# Designing a nanobody against a Pedobacter DUF4174 protein

The target is a DUF4174 domain-containing protein from Pedobacter, possibly just one domain of it. Its site spans a helix, a neighbouring strand and nearby loops. The binder is a 126-residue nanobody with three binding loops, CDR1 to CDR3.

Target sequence: MPILSLLIFVFSFGCYPPQFRDYREVILLAPHKEDATYIRQLQVLKADEKGLAERDIKLSTYFFDEGLPKEQLKLITKPHTFTIILLGKDGGEKYRSHQISSLNTLYKIIDVMPMRRAEMGK

Starting binder: EVQLQASGGGLVQAGGSLRLSCAASGRTSSDRVYAWFRQAPGKEREFVTAINELFGSTSYTDSVKGRFTISRDNAKNTVYLEMNSLKPEDTAVYYCATVQVFGSKYLYRPELYDYWGQGTQVTVSS

Structure prediction before any mutation:
């Protein structure tokens, strides 16, 4: 029944192209900008600018001591705790951790996505 | 939540130089791209140059390579555009913009950028 309801709305206003983003998003949540885990995670990401750019990675950083925008409050599962989140081009959450994540971990998740495999031209 | 203030425009003779400034304030982080765009009368806003704050890498549209230089002063939270060997074709309103990304093949697209400054007019007379 939900598929049939979706088709009805798609034919009315759902003729817009799908709203896929031109980017994947890495979101970093941290207590403050001097947080040691945040700084180390940023250094990990700095090791491969080309690899991140090839995968169209947008970075979004939010600090609990500055307050998060209202739309970003939904991201909080552990307040005041370092968190890294990966969103796909569809805006869907693909990965979350409260520990530093390696580039290899992130790339393994990204590189098996159907849209990413198509981007690699294979 | 980021405010950008572009300044330094003016009238200059062909072959001359100008320096534009883009001062950033508000919620700024060390992982932003800052870019300059320009819009000539009757034309679309077009990409000129960008600097990646995190990596220090820069990119330029072909027509300005070797003549324009983008740089950043971390202490002043200000991005500069040094424009040398100016041509009448460089006449435009110049805008600075910013977005938080590691890098993107879409840096030339205005739609990528979250925050925009007011424009500053550059006029190059022949």
């Amino acid at each position: 029944m939900p598929i049939l309801s979706l088709l009805i709305f798609v034919f009315s206003f759902g003729c817009y192209p799908p709203q896929f983003r031109d980017y994947r998003e890495v979101i970093l949540l941290a207590p403050h900008k001097e947080d040691a885990t945040y700084i180390r995670q940023l250094q990990v990401l700095k090791a491969d600018e080309k690899g991140l750019a090839e995968r169209d990675i947008k970075l979004s950083t939010y600090f609990f001591d500055e307050g998060l925008p209202k739309e970003q409050l939904k991201l909080i599962t552990k307040p005041h705790t370092f968190t890294i989140i990966l969103l796909g081009k569809d805006g869907g959450e693909k990965y979350r951790s409260h520990q530093i994540s390696s580039l290899n971990t992130l790339y393994k998740i990204i590189d098996v996505m159907p849209m990413r495999r198509a981007e690699m031209g294979k | 939540e980021v405010q950008l203030q572009a300044s330094g425009g003016g009238l200059v003779q062909a072959g001359g130089s100008l320096r534009l400034s883009c001062a950033a304030s508000g919620r700024t982080s060390s992982d932003r791209v800052y870019a300059w765009f320009r819009q000539a009368p009757g034309k679309e806003r077009e990409f000129v140059t960008a600097i990646n704050e995190l990596f220090g890498s820069t990119s330029y549209t072909d027509s300005v390579k070797g003549r324009f230089t983008i740089s950043r002063d971390n202490a002043k939270n200000t991005v500069y555009l040094e424009m040398n060997s100016l041509k009448p074709e460089d006449t435009a309103v110049y805008y600075c913009a910013t977005v938080q990304v590691f890098g993107s093949k879409y840096l030339y697209r205005p739609e990528l950028y979250d925050y925009w400054g007011q424009g500053t007019q550059v006029t190059v007379s022949s």

Numbering runs sequentially along each chain and follows no antibody scheme. On the target, the helix carries Lys46, Glu49, Leu52 and Ala53, the strand runs from Ile57 to Phe63, and the loops supply Asp22, Tyr23 and Asp56.

All structures and outcomes here come from computer prediction, not measurement. Each trial alters the best design so far and is compared with it.

## Polar patches of the site

Trial 1. Does Asn52Phe, in CDR2, weaken predicted binding?

Result: Yes, it does. Asn52 only grazes the target's Glu49, and the variant has no reliable pose. A bulky ring may fit poorly here. Asn52 stays.

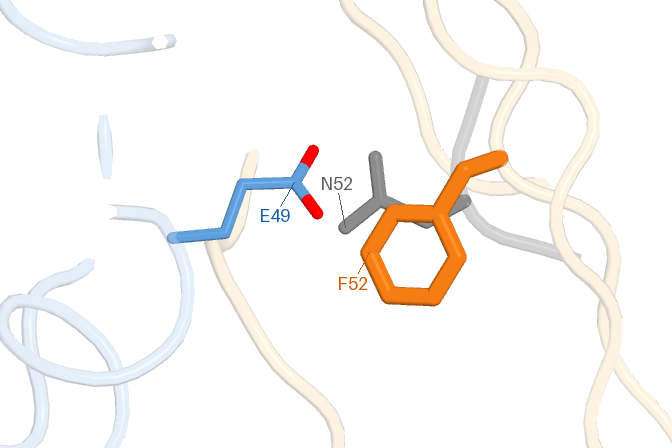
Asn52Phe near Glu49, with the old side chain gray, the new one orange and target residues blue. The close-ups each come from a single predicted structure, whose polar contacts are dashed; the discussion ignores those that don't recur across predictions.

Trial 2. Does Asp114Asn, in CDR3, make the nanobody a weaker binder in the model?

Result: No, predicted binding is about the same. Asp114 forms a salt bridge with the target's Lys58, which neutral asparagine cannot do. The bridge seems dispensable, though the variant's pose is uncertain. The change is not kept.

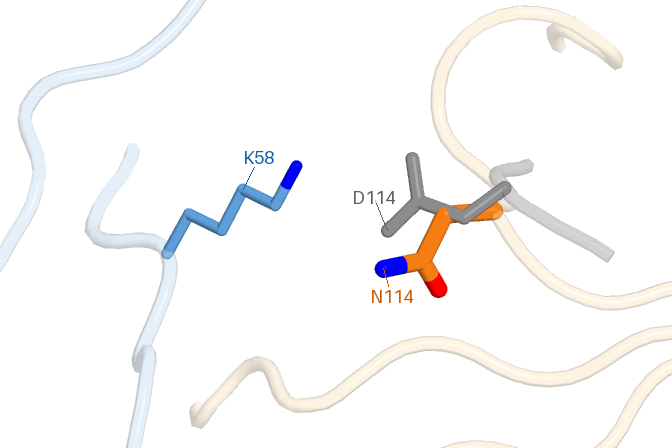
Asp114Asn with the target's Lys58.

Trial 3. How does Ser29Trp/Tyr106Leu affect predicted affinity?

Result: It increases. Position 29, in CDR1, has no steady contact before or after. In CDR3, Tyr106 lies against the target's Asp22 and Asp56, whereas leucine meets Tyr23 and Asp56. Asp114 loses its salt bridge. Leucine may suit the aromatic neighbour, but neither change can be credited alone. Both are carried forward.

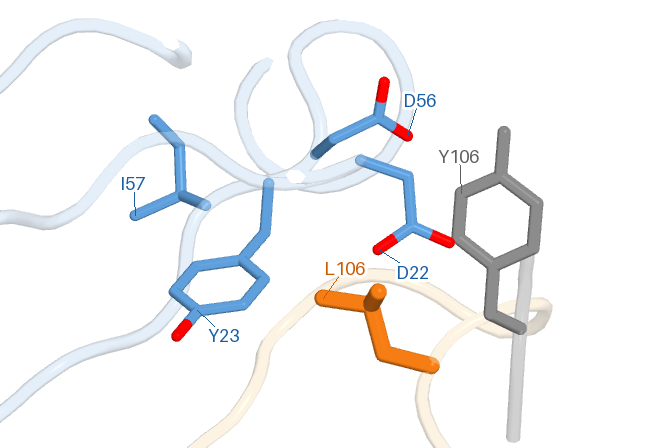
Tyr106Leu with the target's Asp22, Tyr23, Asp56 and Ile57.

## CDR2 and the target helix

Trial 4. Which way does predicted binding move with Leu54Ile?

Result: Downward. Both side chains rest on the target's Lys46. The binder's Asp31 gains a salt bridge to that lysine, but its Ser57 and Gln100 lose hydrogen bonds to the target's Glu49 and Thr61. Branching nearer the backbone may reseat the loop. Leu54 stays.

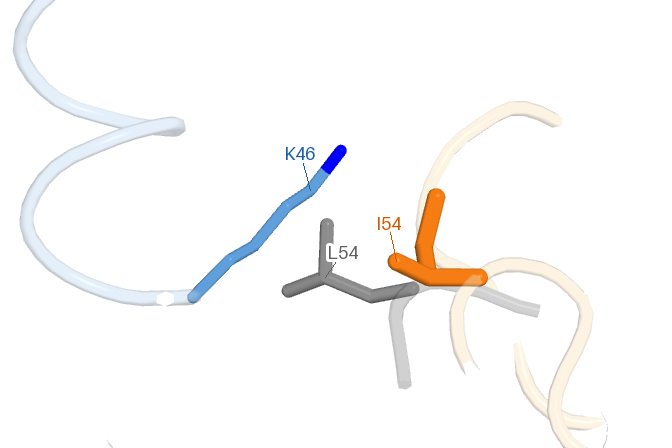
Leu54Ile with the target's Lys46.

Trial 5. Does Ser57Ala weaken predicted binding?

Result: Yes. Alanine lacks the hydroxyl that bonds to the target's Glu49 and makes no steady contact. The binder's Phe55 also leaves Lys46, and Gln100 loses its bond to Thr61. New contacts from the binder's Asp31 and Phe102 apparently do not compensate. Ser57 stays.

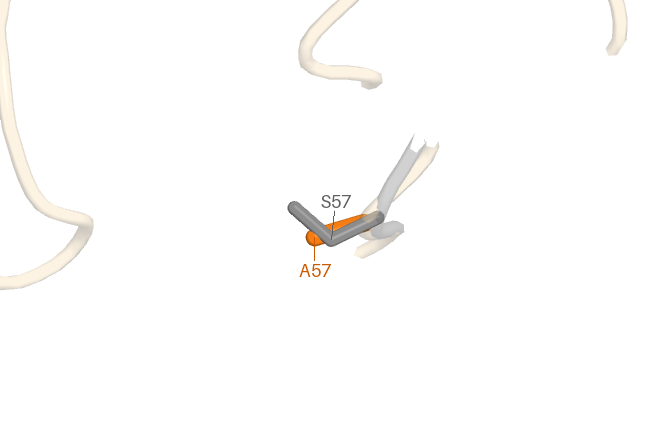
Ser57Ala, with the old binder laid onto the new pose and no target residue close enough to draw.

## Across the helix, strand and loops

Trial 6. Does Phe102Tyr/Lys105Tyr, in CDR3, make this a weaker binder in the model?

Result: Yes, far weaker. Phe102 sits among the target's Leu45, Leu52, Ile57 and Leu59, while Lys105 pairs with Asp56. The variant has no dependable pose. A hydroxyl in that oily patch, the lost charge, or both could be responsible. Neither change is kept.

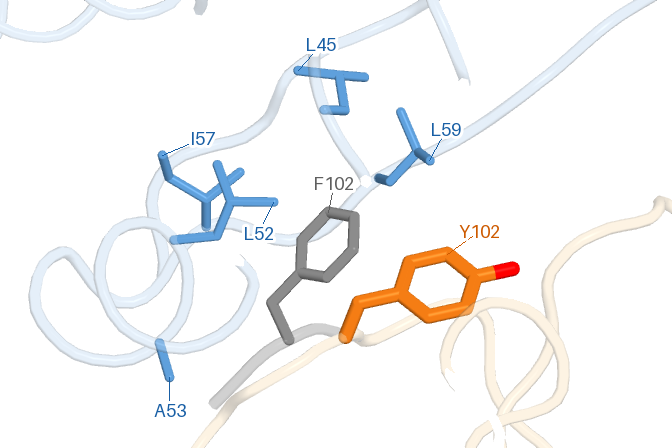
Phe102Tyr with the target's Leu45, Leu52, Ala53, Ile57 and Leu59.

Trial 7. What does Gly103His, in CDR3, do to predicted affinity?

Result: Affinity decreases. Glycine scarcely reaches the target's Ala53 and Ile57. Histidine presses against both and against Asp56, and hydrogen-bonds to the Ala53 backbone. Despite the added contact, a polar ring may be a poor match for this largely nonpolar spot. The change is dropped.

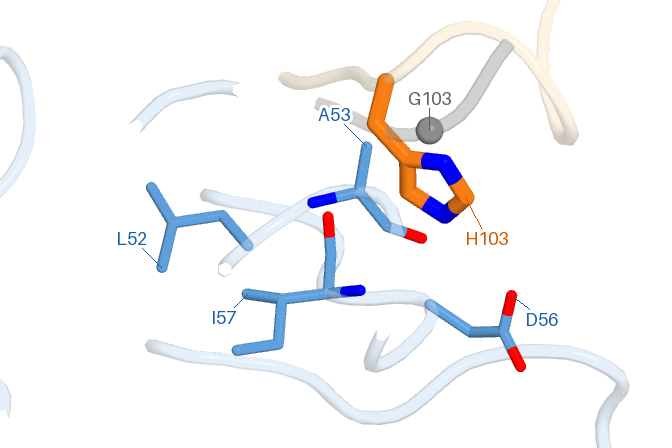
Gly103His with the target's Leu52, Ala53, Asp56 and Ile57.

Trial 8. In which direction does Phe55Leu, in CDR2, move predicted binding?

Result: Sharply downward. Phe55 lies on the target's Lys46 and Glu49, and with leucine the pose becomes uncertain. The flat ring probably covers the carbon stems of these charged side chains better. Phe55 stays.

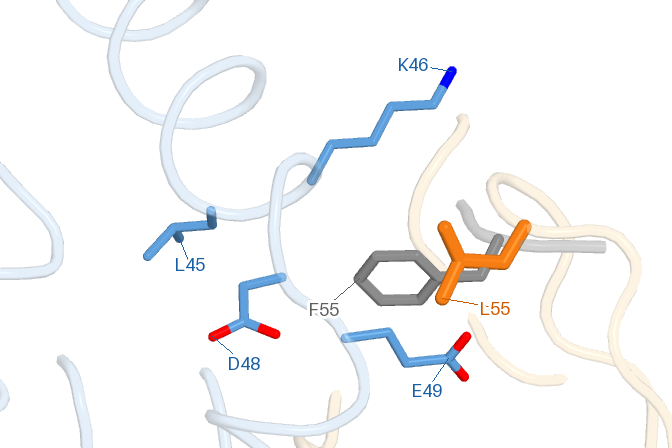
Phe55Leu laid onto the earlier design's pose, with the target's Leu45, Lys46, Asp48 and Glu49.

Trial 9. Does Asn52Asp/Lys105Arg weaken predicted binding?

Result: It does. Aspartate puts a negative charge near the target's Glu49. Arginine keeps the salt bridge to the target's Asp56 but loses lysine's packing against it. Repulsion is a plausible cause, though the two effects cannot be separated. Both changes are dropped.

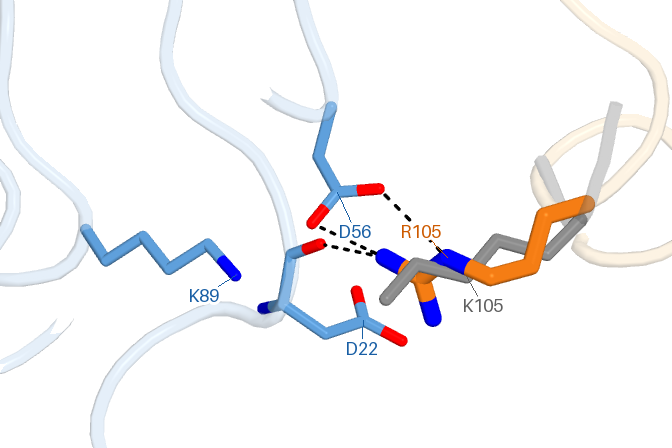
Lys105Arg with the target's Asp22, Asp56 and Lys89.

Trial 10. Does Ser57Arg make the nanobody a weaker binder in the model?

Result: Yes, weaker. A salt bridge replaces serine's hydrogen bond to the target's Glu49, and the binder's Asp114 regains its bridge to Lys58. These contacts do not explain the decline. Together with the alanine trial, it suggests a preference for a small hydrogen-bonding side chain. Ser57 stays.

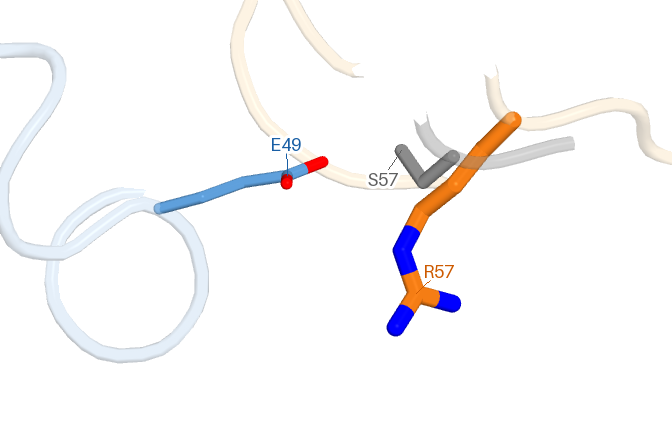
Ser57Arg with the target's Glu49.

Trial 11. What is the effect of Phe102Leu on predicted affinity?

Result: There is no discernible effect. Leucine gives up the ring's hydrophobic patch and rests on the target's Lys58. The binder's Val101 moves from Lys58 to Leu59, bonding backbone to backbone, and Gly103 takes over the backbone bond to Ile57. This new pairing may offset the lost packing. The change is not kept.

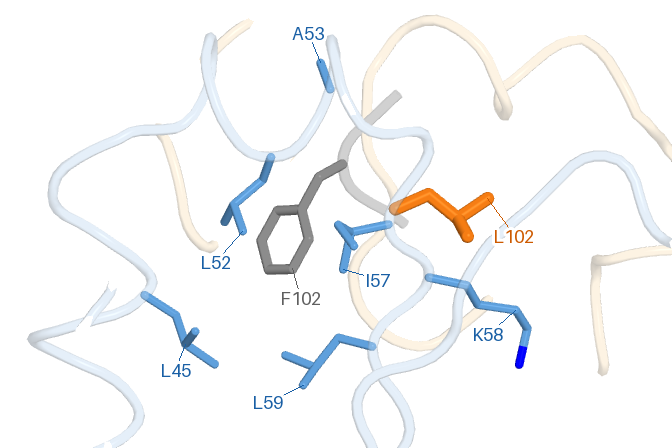
Phe102Leu with the target's Leu45, Leu52, Ile57, Lys58 and Leu59.

Trial 12. Which way does predicted binding go with Leu106Ile?

Result: Downward. Isoleucine keeps contact with the target's Tyr23 but trades Asp56 for Asp22, while the binder's Trp29 reaches Thr61. Contact with Asp56, which tyrosine and leucine both make, may matter here. Leu106 stays.

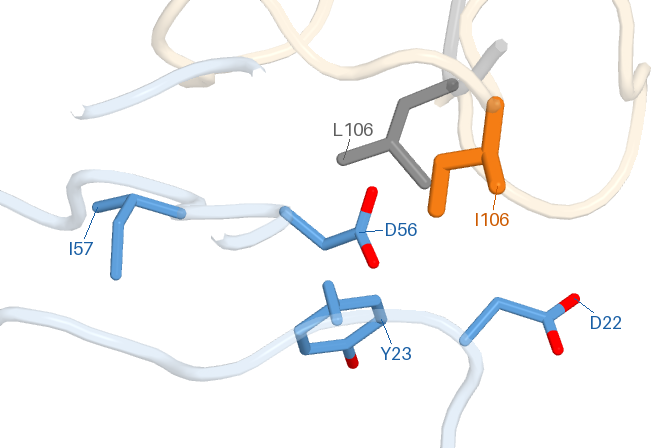
Leu106Ile with the target's Asp22, Tyr23, Asp56 and Ile57.

## CDR2 around the target's Glu49

Trial 13. Does Phe55Met/Ser57Asp weaken predicted binding?

Result: Yes. The ring that covers the target's Lys46 and Glu49 becomes a flexible chain, and the serine that bonds to Glu49 becomes an acid that could repel it. Either might hurt, and no trustworthy pose shows which. Neither is kept.

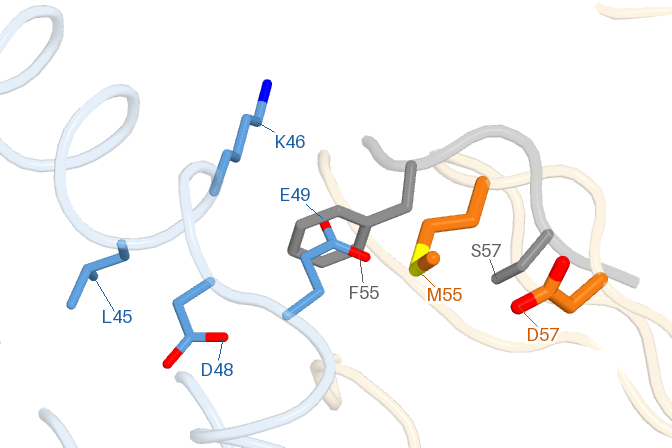
Phe55Met/Ser57Asp with the target's Leu45, Lys46, Asp48 and Glu49.

Trial 14. Does Asn52Gly make this a weaker binder in the model?

Result: Yes, much weaker, and the pose is uncertain. Asparagine's faint contact with the target's Glu49 hardly explains this. Since phenylalanine also fares poorly, Asn52 may help hold CDR2 in shape. It stays.

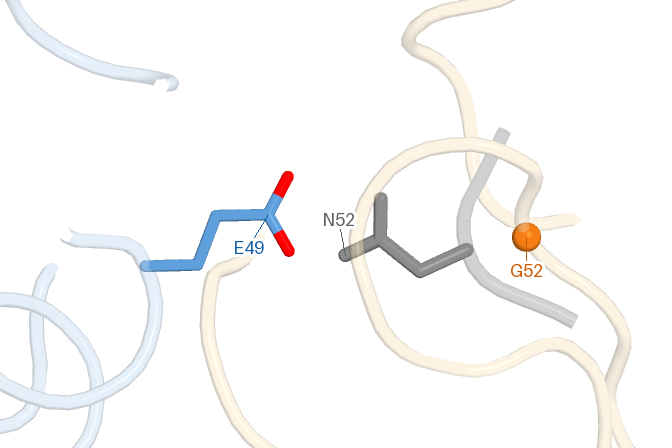
Asn52Gly with the target's Glu49.

Trial 15. How does predicted affinity respond to Phe55Asn?

Result: It decreases, and no clear pose emerges. Asparagine could in principle hydrogen-bond to the target's Lys46 or Glu49 but, like leucine, lacks the broad aromatic face that seems to suit them. Phe55 stays.

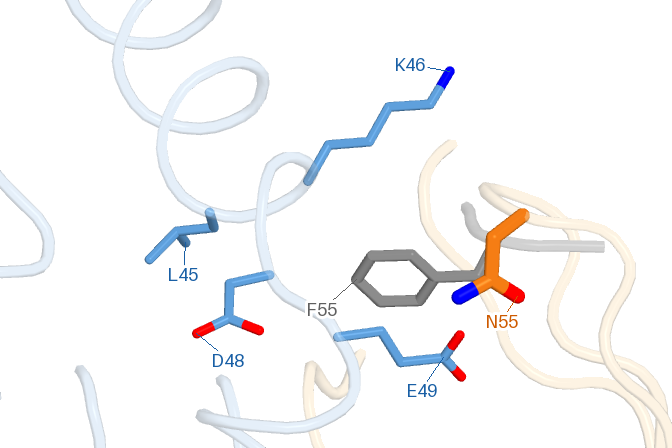
Phe55Asn laid onto the earlier design's pose, with the target's Leu45, Lys46, Asp48 and Glu49.

## CDR3 along the target strand and loops

Trial 16. In which direction does predicted binding move with Gly103Leu?

Result: Upward. Where glycine makes little contact, leucine nestles against the target's Leu52, Ala53 and Ile57, with backbone hydrogen bonds to the last two. The pose shifts, and the binder's Trp29 reaches the target's Tyr62, Gly67 and Leu68. The binder's Phe102 leaves Leu52, Val101 leaves Lys58, and Gln100 loses its bond to Thr61. Leucine probably suits this nonpolar patch better than histidine does. It is carried forward.

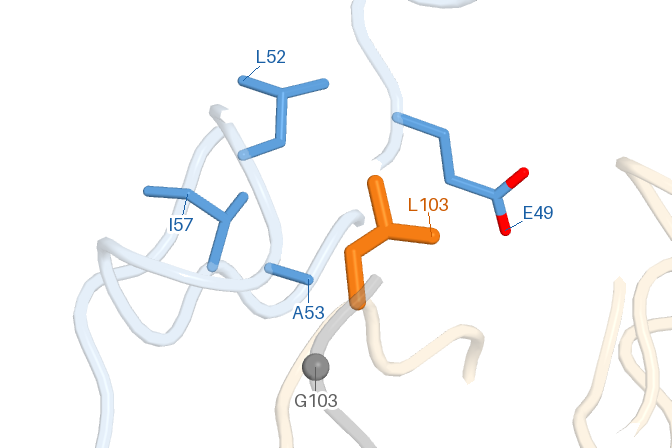
Gly103Leu with the target's Glu49, Leu52, Ala53 and Ile57.

Trial 17. Does Arg109Lys weaken predicted binding?

Result: No, it looks unaffected. Both side chains form a salt bridge with the target's Asp22, so either positive group seems to serve. Arg109 stays.

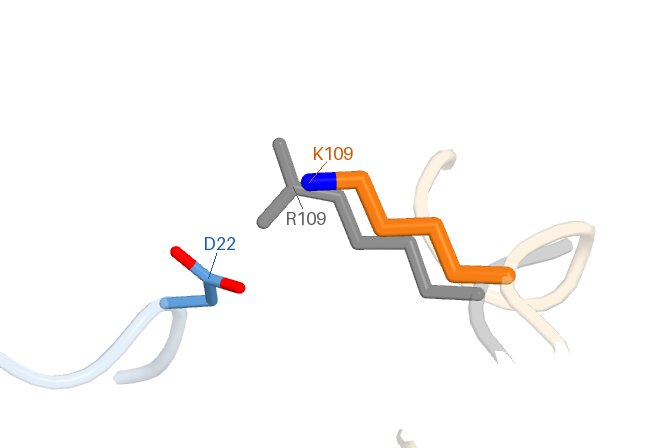
Arg109Lys with the target's Asp22.

Trial 18. Does Phe102Ile make the nanobody a weaker binder in the model?

Result: No, a far stronger one. In the shifted pose, Phe102 touches the target's Tyr23 and Lys58, and isoleucine keeps only Lys58. The binder's Gln100 regains its bond to the Thr61 backbone, Arg27 packs against the target's Glu66, and Trp29 leaves Gly67 to Pro69. Isoleucine favors an extended backbone, which may help CDR3 align with the target strand. The neutral leucine trial comes before Gly103Leu, so it is not a direct comparison. The change is kept.

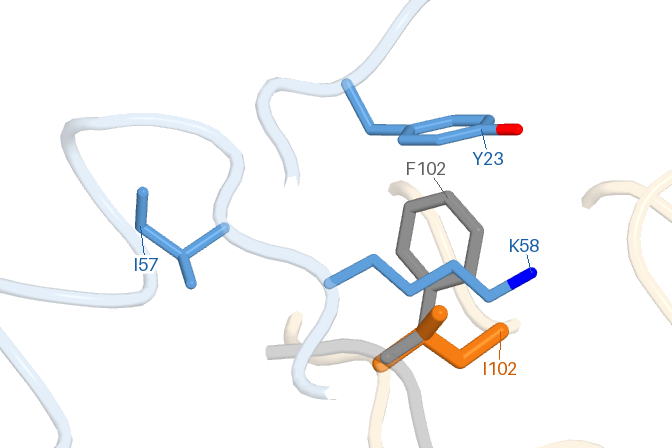
Phe102Ile with the target's Tyr23, Ile57 and Lys58.

## The whole interface

The best design overall carries Ser29Trp/Phe102Ile/Gly103Leu/Tyr106Leu. It is predicted to bind far better than the starting design, and its modelled interface is confident.

Final binder: EVQLQASGGGLVQAGGSLRLSCAASGRTWSDRVYAWFRQAPGKEREFVTAINELFGSTSYTDSVKGRFTISRDNAKNTVYLEMNSLKPEDTAVYYCATVQVILSKLLYRPELYDYWGQGTQVTVSS

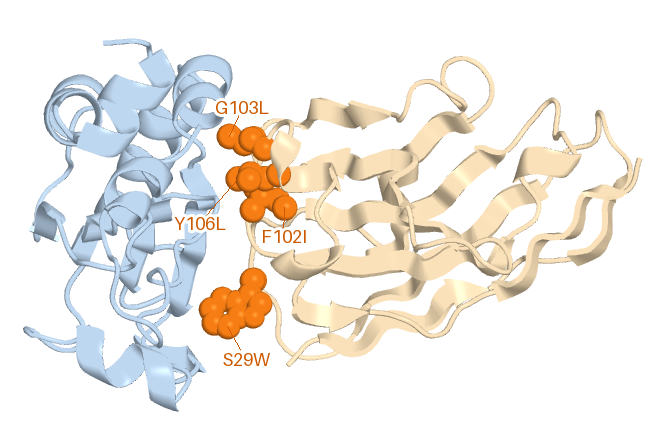
The final complex, with the target pale blue, the binder pale orange and the side chains that differ from the start as orange spheres.

## What this target wants from a binder

The predictions favor a CDR3 that follows the target strand, with Gln100 and Val101 bonding to the backbones of the target's Thr61 and Leu59. They favor isoleucine at 102 against Lys58, alongside leucine at 103 against Glu49, Leu52 and Ala53. Leucine at 106 lies by the target's Asp22 and Asp56, whose charges are met by the binder's Arg109 (lysine also serves) and Lys105.

In CDR2, they favor the starting residues: Asn52, Leu54 on the target's Lys46, aromatic Phe55 over Lys46 and Glu49, and small, polar Ser57 bonded to Glu49. In CDR1, Arg27 pairs with the target's Glu66 and Trp29 rests on Phe63, though neither is tested alone.

The predictions argue against losing the ring at 55, replacing Asn52 or Ser57, putting histidine at 103, and using isoleucine at 54 or 106. Acids near the target's Glu49 and tyrosines at 102 and 105 also look unfavorable, but only on evidence from paired changes.